# Side-chain changes in a nanobody designed against a DUF4214 domain

A binder for this site on a bacterial DUF4214 domain-containing protein faces a mixed chemical problem. Nonpolar patches on the target's helices lie among acidic side chains, a histidine and an arginine, so covering the former risks burying polar groups without partners. The structures and binding effects reported here were all predicted from modelled interfaces, and none was measured.

Target sequence: MKSALDEQIREFSPVDGSFLPLEGYFEEAFSSADPSEYYDAIFNLFERFPDDDGAGVFWSALHGMEAVGGYEEKLLAYFQRYPSEMTRTMLRRIRNSGVKQIGTTTIEGLL

Starting nanobody sequence: EVQLVESGGGLVQPGGSLRLSCAASGRTDGLAYMGWYRQAPGKGRELVAGIDRSGSGTGYADSVKGRFTISRDNAKNTLYLQMNSLRPEDTAVYYCAFIIVLTSGGRKRLKYYWGQGTLVTVSS

This is the structural model for those sequences.
Amino acid sequence: MKSALDEQIREFSPVDGSFLPLEGYFEEAFSSADPSEYYDAIFNLFERFPDDDGAGVFWSALHGMEAVGGYEEKLLAYFQRYPSEMTRTMLRRIRNSGVKQIGTTTIEGLL
Amino acid sequence: EVQLVESGGGLVQPGGSLRLSCAASGRTDGLAYMGWYRQAPGKGRELVAGIDRSGSGTGYADSVKGRFTISRDNAKNTLYLQMNSLRPEDTAVYYCAFIIVLTSGGRKRLKYYWGQGTLVTVSS
């Protein structure tokens, strides 16, 4: 059974183009006992808004996942299914840190 | 615990520049990243720029990319935001945040420390 916060992220739609409510949701998600439980909801959000950074708001989720870790295999799966600007940015940042592969997949070949 | 004090806000004309500073005191063990956020009147708080603990991994909101630069001085434990080519839509209270990784029971989560904010007004 998914939490209410997970549903809020998955079902989020901007009102008057505003993504700002997500900042509070992300802070709550990343302050929770296990932030990785929200990774699918966040990647679903990126997939639903593939040409968007949420007027900067999606960067909060990107930074949170990078700090907590354990997102790379999911990132790859979501990117290969349906690329988005945020997942592409996350892959570029992994490559720029010196990492060449996620599992057996070469990052440079995807970009 | 961590305390954050922002400074450098003020009134500036469009096209002008400001440099914000955020001085941190207290324990920063487990620091994961730092960021500048802003909150415009009647709106929620949004990320403007972030920087990792190494100082080399930076990210910017599209609305400020190419105009704003985040940096840090590790020796002074201070975060900066250089804001150039300011526009009226940059008017907001700017907050710095230090984000600490907490590990408990083998799991990681984040603790957010926020400053009190510094007002930037861009108006002719």

Residues are numbered sequentially along each chain, without an antibody numbering scheme. In the starting model, the nanobody's CDR3 lay across target E27, F30, S31 to P35, A67 and V68. CDR1 rested on target H63 and A67, while CDR2 and the framework reached target L20, E23, D53, W59 and R93. Each step changed the baseline, meaning the best design up to that point, and was compared with it.

## Step 1: K108W

With K108W, the complex was predicted to form far less readily. Binder K108, in CDR3, had packed against target V68, whereas the variant had no dependable binding pose. Lysine offers a slim, flexible nonpolar stem and can leave its charge in water. A rigid indole may have been too bulky for that space.

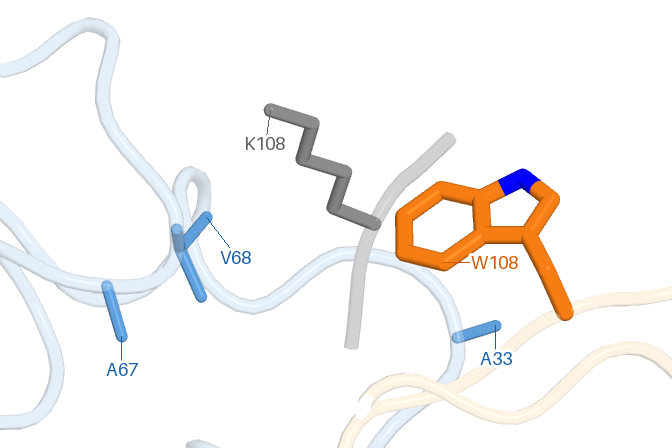
K108W overlaid on the baseline pose near target A33, A67 and V68, with the old side chain gray, the new one orange and target residues blue. Only one of the repeated predictions is pictured each time, with dashes for its possible hydrogen bonds; the text follows the consensus of the predictions, so the two can differ.

## Step 2: R109M

Applied to this binder, R109M was predicted to be about neutral for binding. Binder R109, in CDR3, had lain against target S31, S32 and P35; methionine kept S32 and P35 and exchanged S31 for A33. The arginine had formed no salt bridge, which suggests that its aliphatic stem did the work and that methionine could replace it. The baseline was retained.

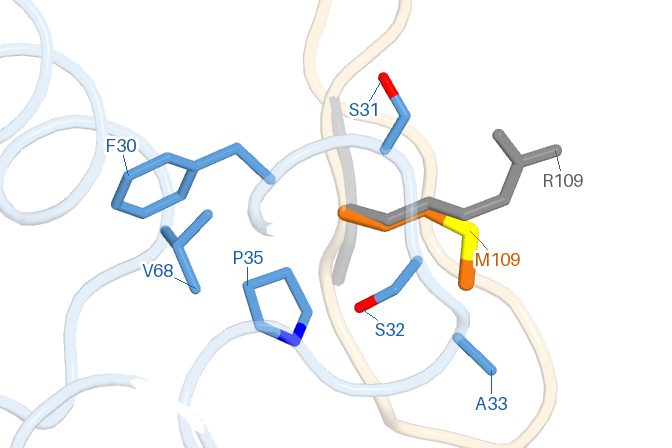
R109M beside target S31, S32, A33 and P35.

## Step 3: R107K+L110E+Y112R

According to the prediction, the R107K+L110E+Y112R variant bound far worse than the baseline. Within the binder's CDR3, R107 had formed a salt bridge with target D34, and Y112 had covered target E27 and F30. Binder L110 had packed against target F30, A67 and V68, with a hydrogen bond between its backbone and that of F30. No reliable arrangement emerged for the variant. Charges on this nonpolar patch were a plausible cause, although the individual changes could not be separated.

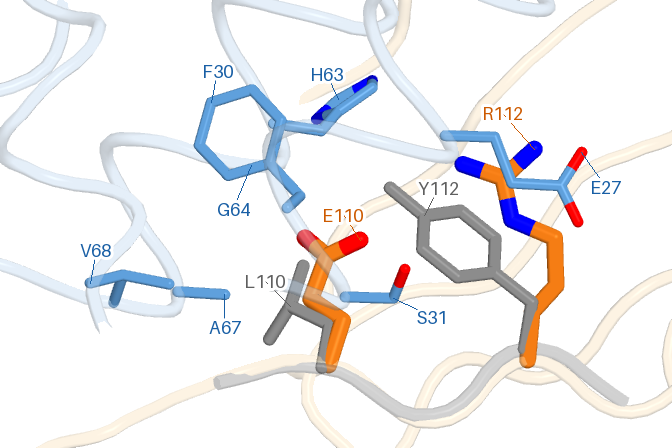
L110E and Y112R near target E27, F30, A67 and V68.

## Step 4: Y33R+G59P+R109E

After Y33R+G59P+R109E, the modelled complex formed far less readily, and its geometry was uncertain. Binder Y33, in CDR1, had rested on target H63 and A67, while binder G59, in CDR2, only grazed target W59 and R93. Arginine removed an aromatic ring, proline restricted the backbone, and glutamate reversed the charge beside the target's S31 to P35 stretch. Any of these might have contributed.

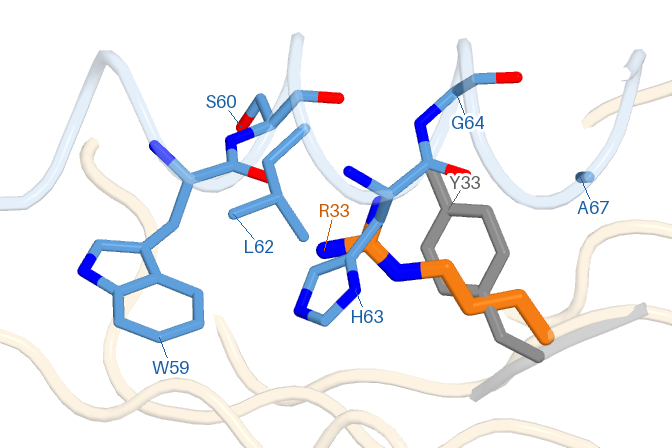
Y33R overlaid on the baseline pose near target W59, H63 and A67.

## Step 5: L110V

L110V was predicted to be strongly detrimental to binding. Leucine's contacts with target F30, A67 and V68 gave way to a model with no trustworthy placement. Valine is also nonpolar, but it is shorter and branches next to the backbone. Hydrophobicity alone thus seemed insufficient, and the patch probably required leucine's reach and shape.

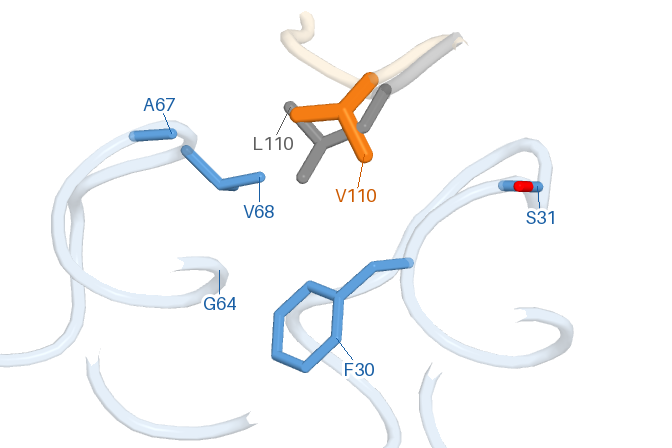
L110V facing target F30, A67 and V68.

## Step 6: Y33F+T58P+R109Q

The Y33F+T58P+R109Q variant was computed to bind far worse than the baseline and could not be placed with confidence. Binder T58, in CDR2, had made a backbone hydrogen bond to target R93, which proline might have disturbed. Phenylalanine kept the ring facing target H63 but lacked the hydroxyl, and glutamine shortened the side chain beside target S32 and P35. The loss could not be assigned to any one change.

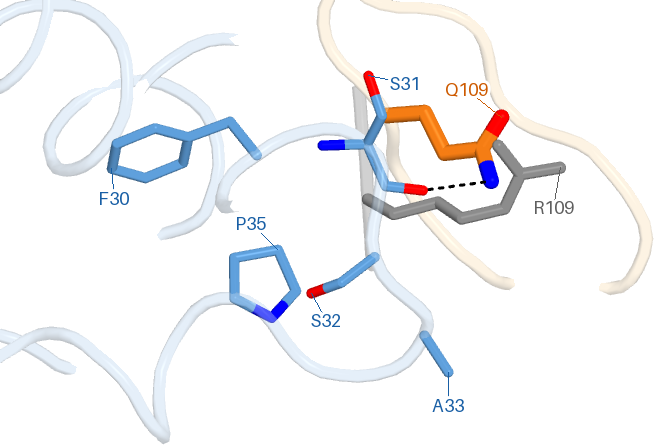
R109Q near target S31, S32 and P35.

## Step 7: R109K

With R109K, the complex was expected to form about as readily as before. Lysine packed against target S32 and P35, though it lost arginine's contact with S31. Together with the methionine result, this suggested that a long, flexible side chain sufficed, charged or not. The baseline kept its arginine.

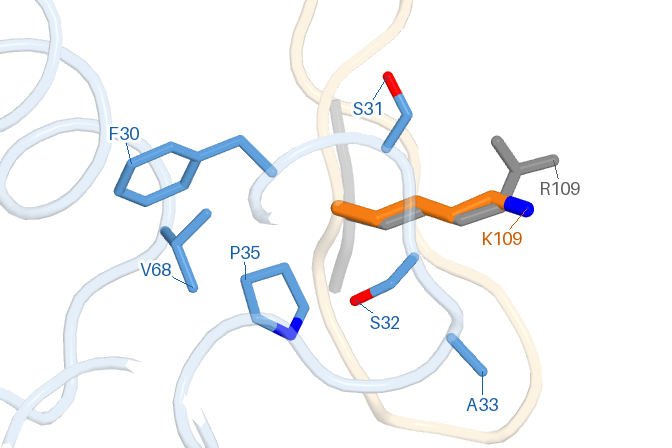
R109K beside target S31, S32 and P35.

## Step 8: Y33T

On its own, Y33T was predicted to be highly unfavorable for binding. Tyrosine had spanned target H63 and A67, and with threonine no well-defined complex was found. Threonine retains a hydroxyl but has neither the length nor the flat face of the ring, so it probably left this part of the helix uncovered.

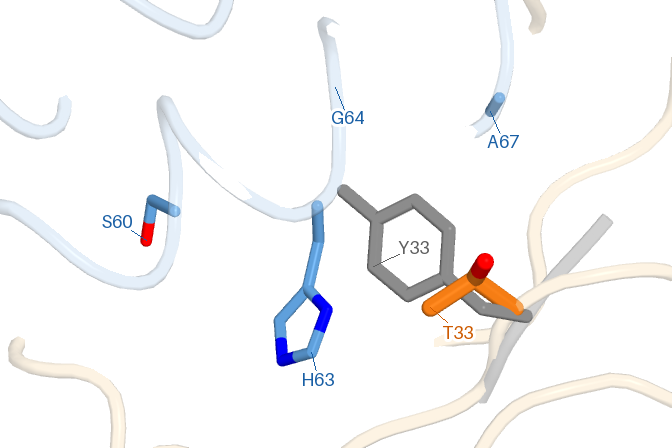
Y33T overlaid on the baseline pose near target H63 and A67.

## Step 9: G50A+R109N+Y112T

The prediction placed G50A+R109N+Y112T far below the baseline, with no dependable pose. Binder G50, in CDR2, had only brushed target H63, and alanine added a methyl group there. Asparagine offered less reach toward target S32 and P35, and threonine removed the ring over target E27 and F30. Reduced CDR3 packing was a possible explanation, but the effect of the alanine remained unknown.

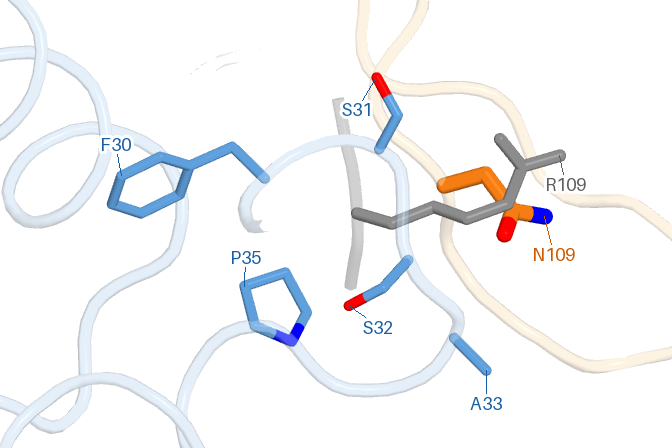
R109N overlaid on the baseline pose near target S31, S32 and P35.

## Step 10: Y33V+R107D+L110V

With Y33V+R107D+L110V, the complex was predicted to form far less readily, and its arrangement was unresolved. Valine removed the ring on target H63, while aspartate put a negative charge where arginine had paired with target D34. Because L110V alone had already been very damaging opposite target F30, this step revealed little about the other changes.

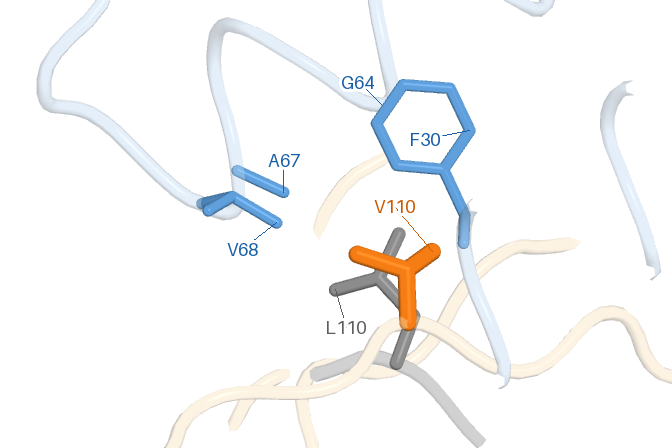
L110V near target F30, A67 and V68.

## Step 11: Y33T+L110K+Y112K

Applied together, Y33T+L110K+Y112K were predicted to impair binding severely, and no reliable pose resulted. The lysines replaced the leucine and tyrosine that had covered target F30, and any pairing with target E27 evidently did not rescue the complex. Y33T had been enough to cause such a loss by itself, so the lysines could not be judged separately.

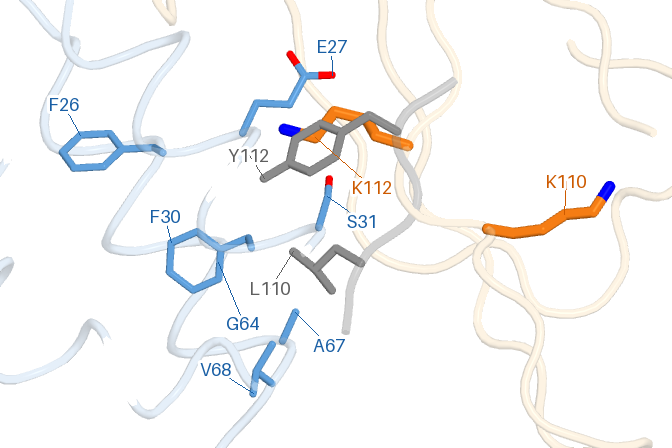
L110K and Y112K overlaid on the baseline pose near target E27, F30 and V68.

## Step 12: G30S+M34S+R107L

According to the prediction, the G30S+M34S+R107L variant bound better than the baseline, which it then replaced. Binder positions 30 and 34, in CDR1, made no persistent contact with the target before or after. Binder L107 still packed against target D34 but could not form a salt bridge, and binder A32 and V101 lost their packing on target A67.

These contacts did not explain the gain. The serines might have altered the shape of CDR1, but no change was tested alone. The salt bridge was at least dispensable in this combination.

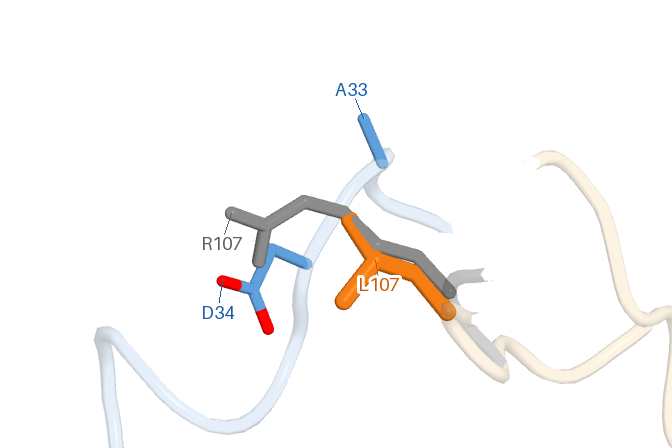
R107L beside target A33 and D34.

## Step 13: V101S+L110T+Y112W

When the new baseline underwent V101S+L110T+Y112W, the modelled complex formed far less readily and lacked a credible pose. Binder V101, in CDR3, had made only marginal contact with target A67, and serine made this position polar. Tryptophan enlarged the ring over target E27 and F30. Threonine resembles valine in shape, so poorer packing on target F30 and V68 was a reasonable suspect, though it was not isolated.

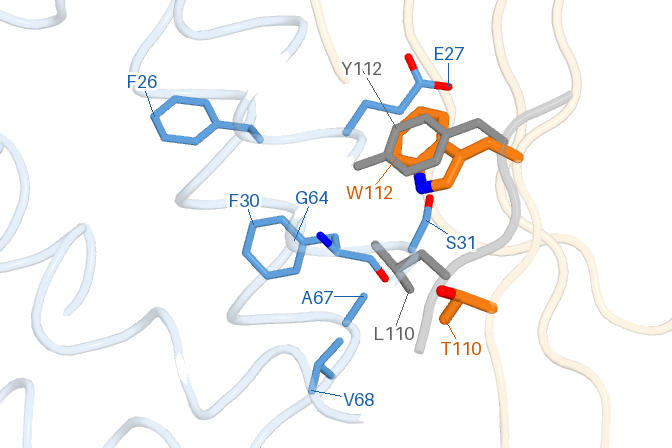
Y112W and L110T overlaid on the baseline pose near target E27, F30 and V68.

## Step 14: V101F

V101F was predicted to be strongly detrimental to binding. Valine had scarcely reached target A67, and the larger phenylalanine gave no settled interface. The ring may have crowded the target helix or distorted CDR3. A light contact did not necessarily mean that there was room to fill.

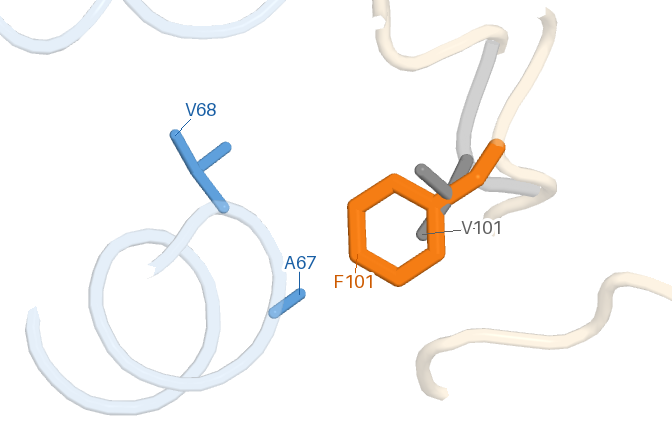
V101F overlaid on the baseline pose near target A67 and V68.

## Step 15: G50S

The G50S variant was predicted to bind far better than the baseline and was carried forward. Where glycine had only brushed target H63, serine formed a hydrogen bond with it. A small hydroxyl side chain suits histidine, whose ring can donate or accept such a bond.

The surrounding contacts also shifted. Binder L47, in the framework, gained packing on target E23, G56 and V57, while losing its backbone hydrogen bond to E23 and its packing on W59. Binder Y33 lost contact with target A67. The gain probably reflected both the new bond and this reseating.

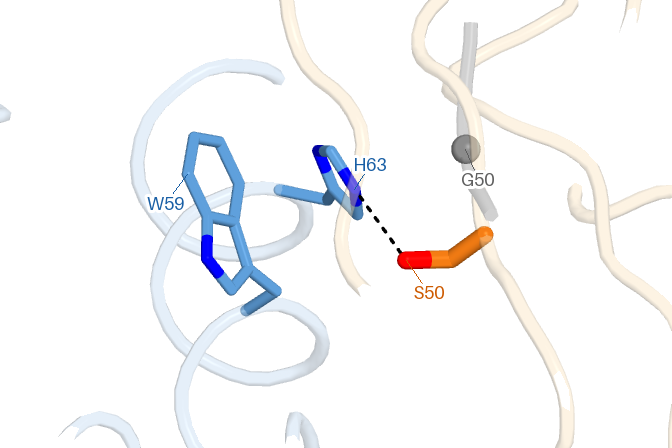
G50S near target W59 and H63.

## Step 16: S50T

With S50T, the complex was expected to form about as readily as the baseline. Threonine preserved the hydrogen bond to target H63 and also packed against it. The added methyl brought no clear benefit, consistent with the hydroxyl being the useful feature. Serine was retained.

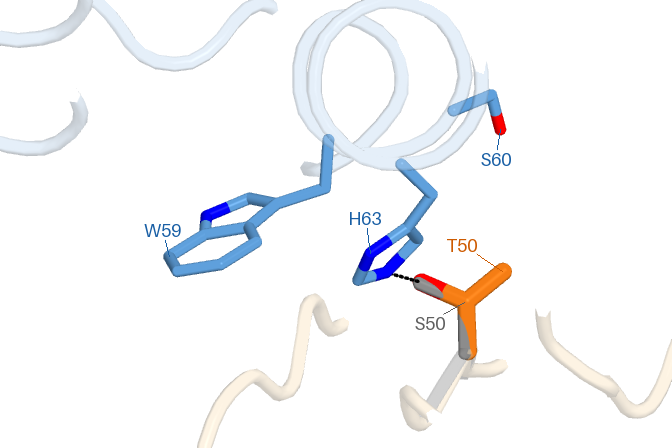
S50T near target W59, S60 and H63.

## Step 17: G57Y

Applied to this binder, G57Y was predicted to be highly detrimental to binding. Binder G57, in CDR2, had lightly touched target W59, H63 and R93. Tyrosine instead packed against target N96 and S97 and hydrogen-bonded to their backbone. Binder K43, L47 and S50 gained packing on target L20, W59 and H63, respectively, but L47 lost target E23, G56 and V57. The bulky ring apparently shifted the binder from its more favorable seating, and the new contacts did not compensate.

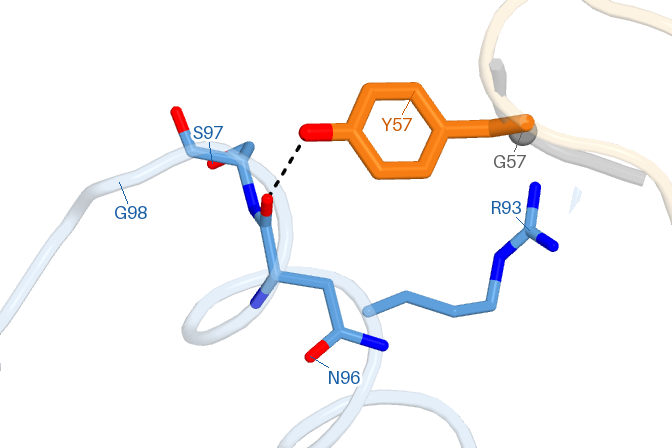
G57Y near target R93, N96 and S97, with the baseline binder overlaid on the new pose.

## The resulting design

The best design carried G30S+M34S+G50S+R107L. It was predicted to bind far better than the starting nanobody, with a confidently modelled interface.

Final nanobody sequence: EVQLVESGGGLVQPGGSLRLSCAASGRTDSLAYSGWYRQAPGKGRELVASIDRSGSGTGYADSVKGRFTISRDNAKNTLYLQMNSLRPEDTAVYYCAFIIVLTSGGLKRLKYYWGQGTLVTVSS

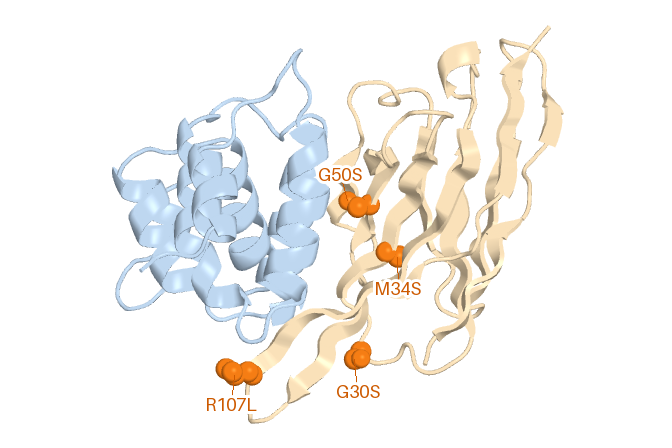
The final complex, with the target pale blue, the binder pale orange and the side chains that differ from the start as orange spheres.

## What the target asks of a binder

The predictions favored a small hydroxyl side chain, serine or threonine, at binder position 50 to hydrogen-bond with target H63, with binder Y33 packed against the same histidine. They also favored leucine at binder position 110, covering target F30 and V68 and bonded to the F30 backbone. Binder K108 suited target V68, while position 109 accepted arginine, lysine or methionine against target S32 and P35.

In the final model, binder L47 lay on target E23, G56 and V57, and binder Y112 on target E27. Binder D52 and K65 formed salt bridges with target R93 and D53, respectively. None of these binder positions was changed alone, so their individual importance remained uncertain.

The predictions disfavored large aromatic side chains at binder positions 57, 101 and 108, and shortening Y33 to threonine or L110 to valine. Charges at binder positions 110 and 112 and prolines in CDR2 appeared only in unfavorable combinations, which was weaker evidence against them. Overall, the models favored preserving the close fit around target F30 and giving target H63 a compact hydrogen-bonding partner.